The target is a DUF4258 domain-containing protein from Archaea.

Target sequence: MKVFPRYKNKEIKATKTSSEELWRYRKDLWDVLNILEKGYPCPRGKRKGNVIEKCWRKGDKVYKAVVAGLEDYYLLTHFGKFTYKKR

Starting nanobody, numbered sequentially along the chain: EVQLVESGGGVVQPGRSLRLSCAASGFTISSDYMHWVRQAPGKGLEWIGYISYRGYTRYNPSLKSLVTISRDDSTNTLYLQMNSLRAEDTAIYYCAKQPVVTDDTIGSSPKNYWGKGTLVTVSS

Here is the predicted structure of the unmutated complex.
Amino acid sequence: MKVFPRYKNKEIKATKTSSEELWRYRKDLWDVLNILEKGYPCPRGKRKGNVIEKCWRKGDKVYKAVVAGLEDYYLLTHFGKFTYKKR
Amino acid sequence: EVQLVESGGGVVQPGRSLRLSCAASGFTISSDYMHWVRQAPGKGLEWIGYISYRGYTRYNPSLKSLVTISRDDSTNTLYLQMNSLRAEDTAIYYCAKQPVVTDDTIGSSPKNYWGKGTLVTVSS
């Protein structure tokens, strides 16, 4: 297991705000890495050049990770969870 | 200047317990993620676990029944409790600081800091 999660050879880091969001759902940056690698582009995601929005469905929940690609690292700016409904 | 100094290593017999310390200076230990990592002779780094700035812990699943991470904010010190030590626990043990990015540090690419390590040898 690597010590610090890396996506495309850059470390993933969090702000105080996004760290609080992760903590709320008992997740950490390893969970973010999993979403970036295995998740799908979020529906209705806005495109800005350096921003990646990935979603991951687990049961009836969808986890969303929003990262900004910076020169030396990816910054998690937002982490959320919502209930998936097919209706 | 950020410094991390591990202590408490040495030679111990199998089956014993050992508590390692990591004294931090140059920052407040409760403001970042603090990790324990070890490296056995001739092996790669193995992550042990972390304690978050809010005191939330997470452990490597293969070690979680054997280790406990804690900290003392009044002494700015991180701890690793290891129980039922075995020969395969022989390693250099490091503490590491993983920064939380703030508005002031977004553009500076804040870096991780490592201690020098403390050697634990488990031998009969």
């Amino acid at each position: 297991m690597k010590v610090f999660p890396r996506y495309k050879n850059k470390e993933i880091k969090a702000t105080k705000t996004s760290s609080e969001e992760l903590w709320r759902y008992r997740k950490d940056l390893w969970d973010v890495l999993n979403i970036l690698e295995k998740g799908y582009p979020c529906p209705r995601g806005k495109r800005k050049g350096n921003v990646i929005e990935k979603c991951w469905r687990k049961g009836d929940k969808v986890y969303k990770a929003v990262v900004a690609g910076l020169e030396d690292y990816y910054l998690l700016t937002h982490f959320g969870k919502f209930t998936y409904k097919k209706r | 200047e950020v410094q991390l100094v591990e202590s408490g290593g040495g030679v111990v017999q199998p089956g014993r317990s050992l508590r390692l310390s990591c004294a931090a200076s140059g920052f407040t230990i409760s403001s970042d993620y603090m990790h324990w990592v070890r490296q056995a002779p001739g092996k790669g780094l193995e992550w042990i676990g972390y304690i978050s700035y809010r005191g939330y812990t997470r452990y490597n699943p293969s070690l979680k029944s054997l280790v406990t991470i804690s900290r003392d904010d009044s002494t700015n010190t991180l701890y690793l409790q290891m129980n039922s030590l075995r020969a395969e626990d022989t390693a250099i043990y490091y503490c590491a600081k993983q920064p939380v990015v703030t508005d002031d540090t977004i553009g500076s690419s804040p870096k991780n800091y490592w201690g020098k390590g403390t050697l634990v040898t488990v031998s009969s």

Every structure and outcome described here is computed rather than measured.

What does S109D do in the binder's CDR3? The predicted effect is neutral, and the starting design remains the baseline. The serine rests against target D72 and Y73. Aspartate keeps those contacts and adds a salt bridge to target K13, but its charge also lies near that of D72, so attraction and repulsion may cancel.

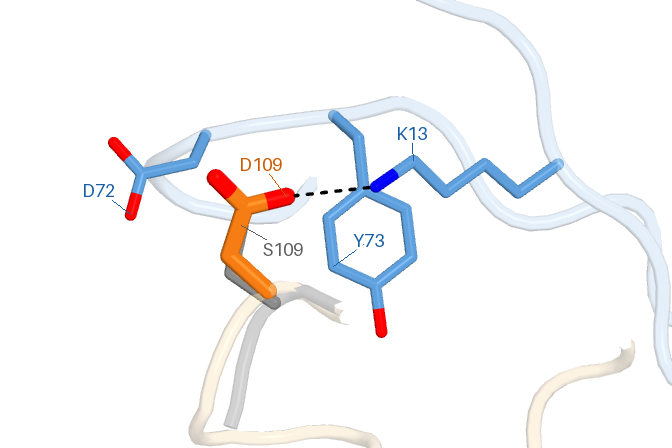
S109D is shown with target K13, D72 and Y73, with the old side chain gray, the new one orange and target residues blue. Dashes in these pictures mark polar contacts in a single prediction; the text goes by what most predictions agree on, which may be fewer bonds.

How does V100S, also in CDR3, fare? It is a predicted loss and is dropped. Valine lies against target T15 and K16, whereas the serine variant cannot be placed reliably on the target. A smaller, polar side chain probably gives up useful nonpolar contact.

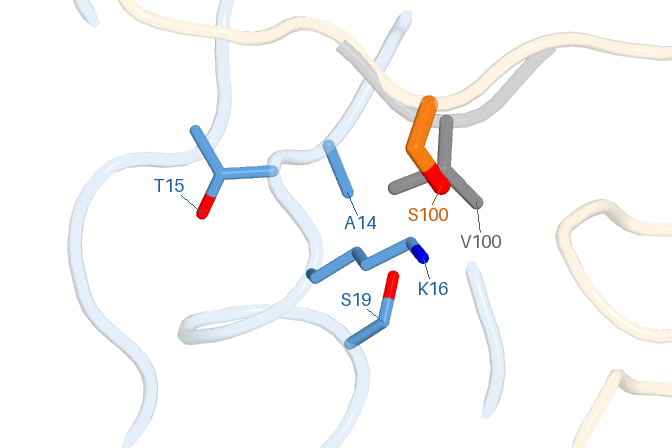
V100S is shown beside target A14, T15, K16 and S19.

What about a larger ring in CDR1, Y33W? This variant is superior by the score and becomes the baseline. Tyrosine only grazes target S19, while tryptophan sits against both S19 and L29, suggesting that it fills the space better. Binder R54 also shifts its packing from target E20 to W23.

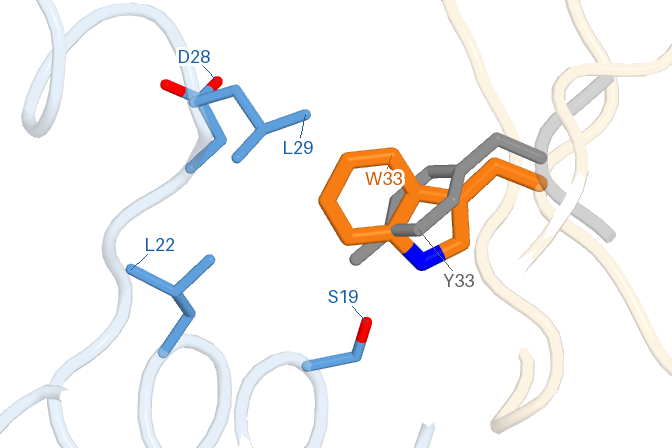
Y33W appears among target S19, L22, D28 and L29.

What happens when CDR2 receives S52Y+T57Y? The predicted effect is positive, and both changes are carried forward. Binder S52 has no lasting contact, but Y52 lies against target S19 and hydrogen-bonds to it. Position 57 stays unengaged, and binder R54 loses its salt bridge to target E20. Y52 is the likelier contributor, although the pair does not isolate it.

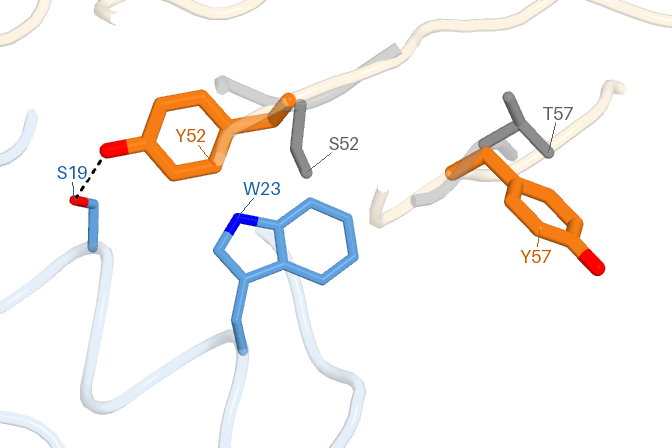
S52Y+T57Y is shown with target S19 and W23.

How does Y52D+Y56F compare? It is inferior by the score, so the baseline stands. Aspartate gives up the contacts with target S19, while phenylalanine still meets target W23. Elsewhere, binder R54 regains its salt bridge to target E20, and binder W33 loses target L29. Removing the ring at 52 may matter most, but the missing hydroxyl at 56 could contribute.

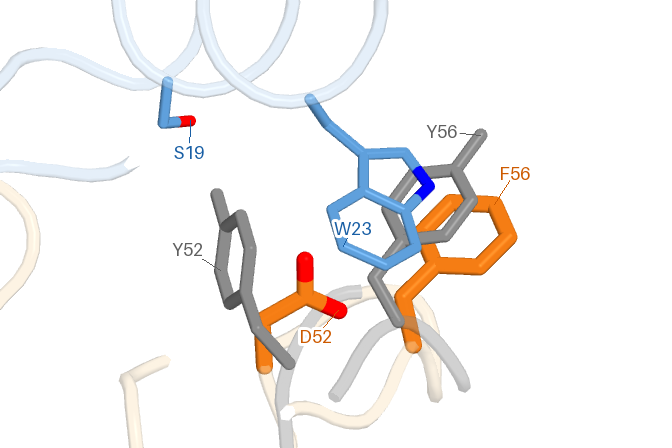
Y52D+Y56F appears next to target S19 and W23.

What follows from shortening a CDR3 side chain with I106A? The change is predicted to be tolerated, though it is not adopted. Isoleucine touches target L75 and makes a backbone hydrogen bond to target Y73, and alanine holds neither. New contacts, from binder S109 to target D72 and binder P110 to target K13, may compensate.

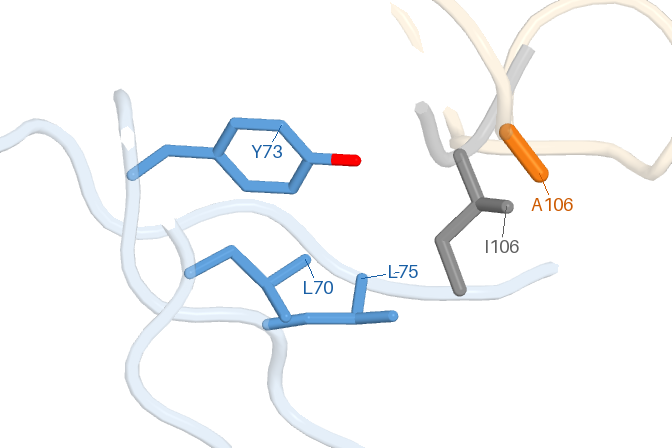
I106A is shown with target L70, Y73 and L75.

And removing a CDR2 hydroxyl with Y53F? The variant is level by the score, and the baseline keeps tyrosine. Either ring lies against target E20, so the hydroxyl appears to add little here.

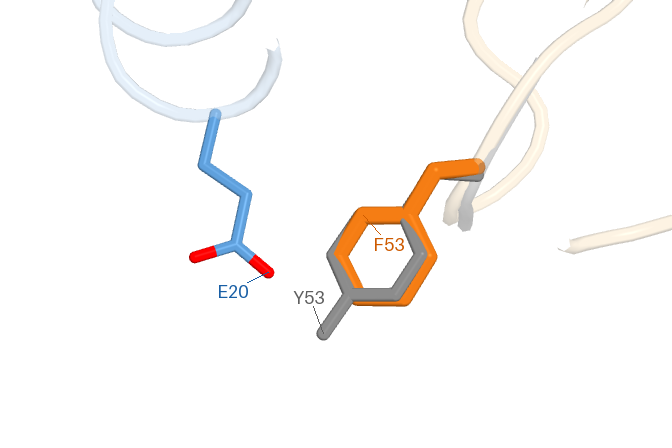
Y53F is shown beside target E20.

What do glutamines in CDR1 and CDR2, H35Q+R58Q, bring? They bring a predicted loss and are set aside. Binder position 35 still meets target F4. At 58, arginine brushes target R26, K27 and D28, while glutamine brushes only D28. Binder W33 also loses target A14 and L29. The cost could lie in that loosening or in removing a positive charge near D28.

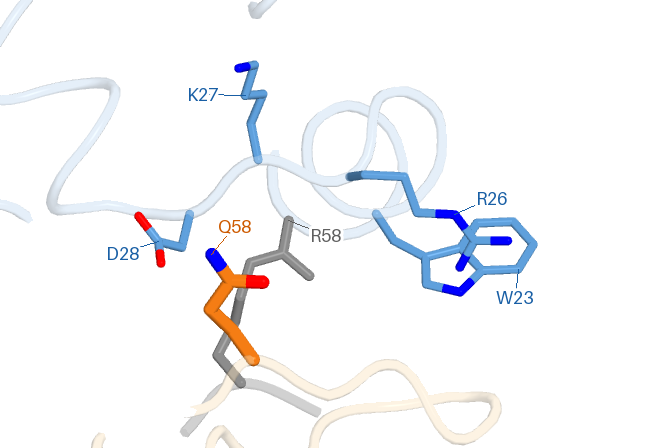
R58Q appears with target W23, R26, K27 and D28.

How does the interface respond to Y50H+Y56R+Q98R+N112R? The combination is predicted to be severely damaging and is discarded. In the baseline, binder Y50 hydrogen-bonds to target D28, and binder Y56 leans on target W23. Binder Q98 and N112 both touch target F4, with N112 also hydrogen-bonding to target E11. The variant has no dependable binding arrangement. Long, charged arginines may fit poorly against these aromatic surfaces, but no single change can be blamed.

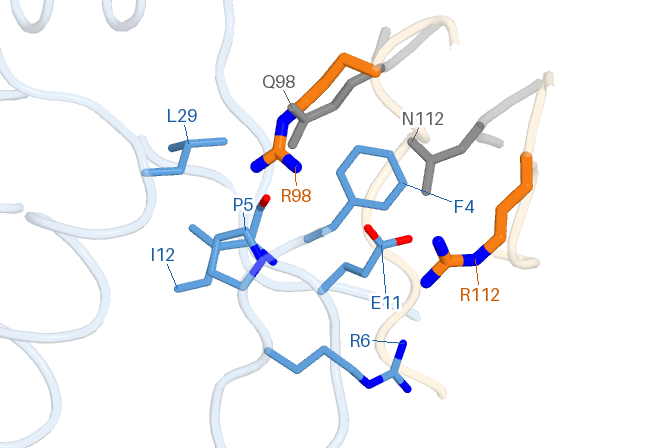
Q98R+N112R is laid onto the baseline's pose, with target F4, P5, R6, E11, I12 and L29.

What about Y56W+N112V? The predicted effect is negative, and neither change is kept. Tryptophan still touches target W23 and valine still touches target F4, but valine's side chain cannot hydrogen-bond to target E11. That may explain part of the result, as may losses elsewhere, including binder W114's contact with target V3.

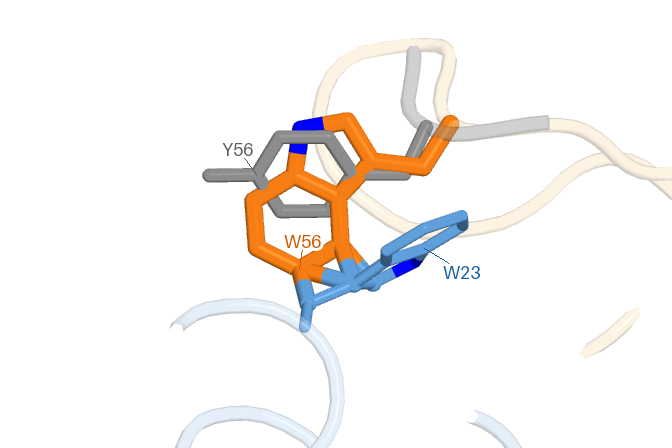
Y56W is shown against target W23.

Where does a pair of glutamates, Y52E+P110E, lead? It leads to a large predicted loss, leaving the baseline unchanged. Binder E52 abandons target S19 and only skims W23. Binder E110 keeps the backbone hydrogen bond to target K13 but loses proline's contact with Y73. Exchanging rings for charged side chains plausibly costs packing, though their shares cannot be separated.

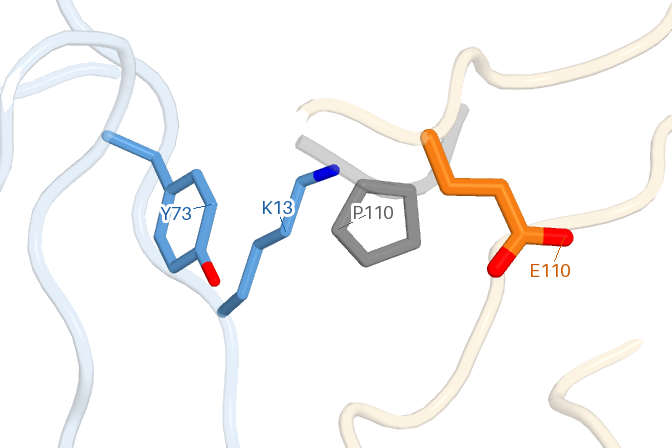
P110E appears with target K13 and Y73.

What if CDR3 takes two glycines, S109G+P110G? This is predicted to be advantageous, and both enter the baseline. The old residues' packing against target D72 and Y73 disappears, but the backbone at 109 now joins that at 110 in hydrogen-bonding to target K13. Glycine's conformational freedom may let the loop present its backbone more favorably.

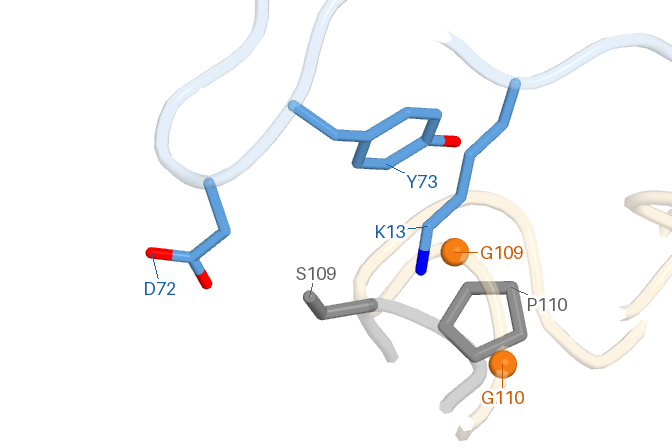
S109G+P110G is shown with target K13, D72 and Y73.

How does W33Y+Y50F+Y53D+D103A turn out? It is a predicted gain, and the whole set is carried forward. The restored binder Y33 gives up target A14 and L29 but hydrogen-bonds to S19, while binder Y52 loses its own bond to that serine. Binder F50 stays against target D28 without tyrosine's hydrogen bond. Position 53 loses a faint contact with target E20, and 103 has no stable contact before or after. Binder Y56 newly reaches target L22. These mixed exchanges do not clearly explain the gain.

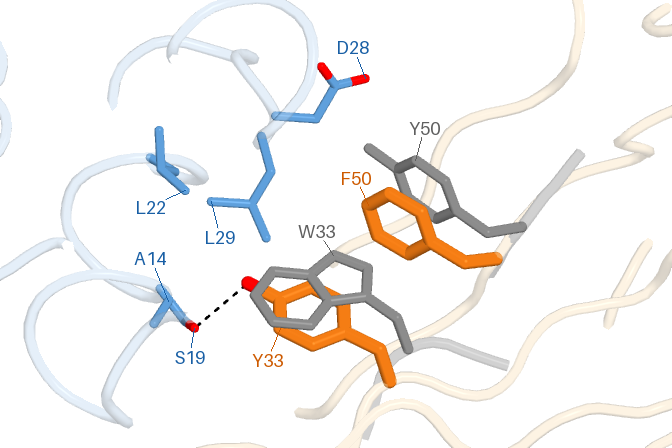
W33Y+Y50F appears among target A14, S19, L22, D28 and L29.

What is the effect of Y56T alone? The variant is inferior by the score, so tyrosine stays. Its ring lies against target L22 and W23, and it hydrogen-bonds to the backbone of target K27. Threonine manages only a glancing contact with W23, and binder R58 loses its bond to the backbone of target R26. Threonine has a hydroxyl too, but apparently lacks the reach and surface.

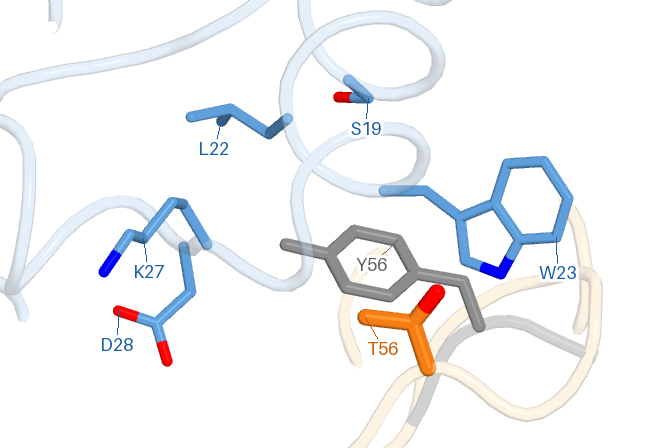
Y56T is shown with target S19, L22, W23, K27 and D28.

What comes of Y52S+N112D? The predicted effect is strongly negative, and the baseline holds. Serine loses the contact with target S19. Aspartate still touches target F4 but replaces the hydrogen bond to E11 with a close approach of negative charges. Binder Y56 also loses target L22 and K27. Repulsion and a loosened CDR2 may both contribute.

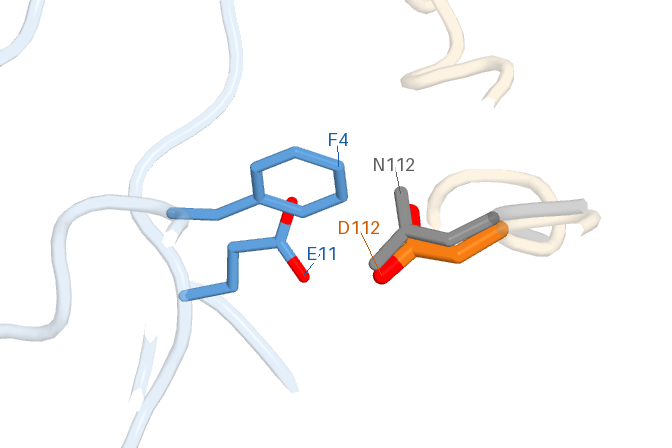
N112D appears beside target F4 and E11.

How does Y33K+G55Y fare? It is predicted to be highly damaging and is not kept. In the baseline, binder Y33 lies against target S19 and hydrogen-bonds to it, while binder G55 just reaches target W23. The variant's placement is too uncertain to read contacts from. Losing the ring at 33 or crowding CDR2 at 55 could be responsible.

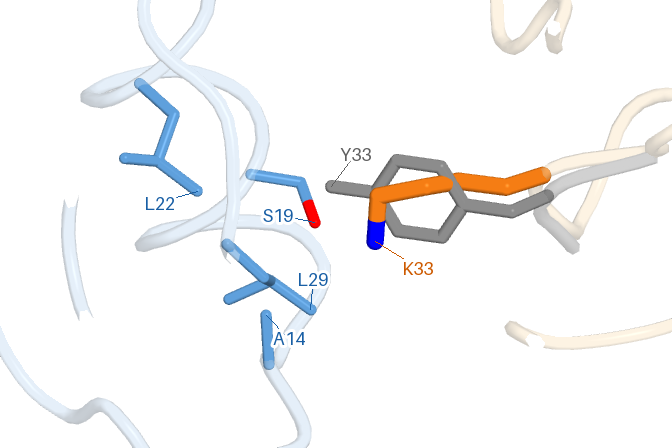
Y33K is laid onto the baseline's pose, with target A14, S19, L22 and L29.

The best design overall carries Y50F+S52Y+Y53D+T57Y+D103A+S109G+P110G, with position 33 back at its original tyrosine. It is far superior to the start by the score, and its interface is predicted with confidence.

Final sequence: EVQLVESGGGVVQPGRSLRLSCAASGFTISSDYMHWVRQAPGKGLEWIGFIYDRGYYRYNPSLKSLVTISRDDSTNTLYLQMNSLRAEDTAIYYCAKQPVVTADTIGSGGKNYWGKGTLVTVSS

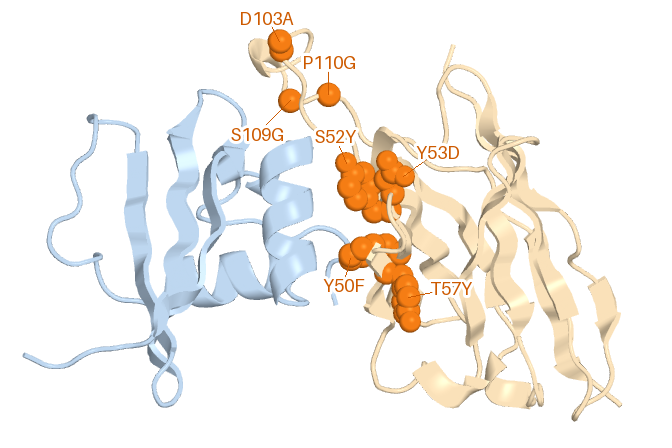
The whole final complex is shown with the target pale blue, the binder pale orange and side chains that differ from the start as orange spheres.

So what does this target want from a binder? Around target S19, L22 and W23, the predictions favor aromatic side chains: tyrosine or tryptophan at binder 33, depending on its neighbors, and tyrosines at 52 and 56. In the final model, binder F50 meets target D28, while binder R54 forms a salt bridge with target E20, and binder R58 with target D28 and D31.

In CDR3, the predictions favor valine at 100 against target T15 and K16, paired glycines at 109 and 110 offering backbone to target K13, and a neutral hydrogen-bonding asparagine at 112 beside target E11. Binder V101, never varied, contacts target K13, A14, Y73 and L75. Target V3 and F4 are covered by binder H35 and Q98 and the nonpolar framework residues V37, L45, W47 and W114.

The predictions disfavor small polar replacements at binder 56 and 100. Less certainly, because these changes come with others, they argue against serine or an acid at 52, lysine at 33, glutamines at 35 and 58, added arginines facing target F4 and W23, and a negative charge next to target E11.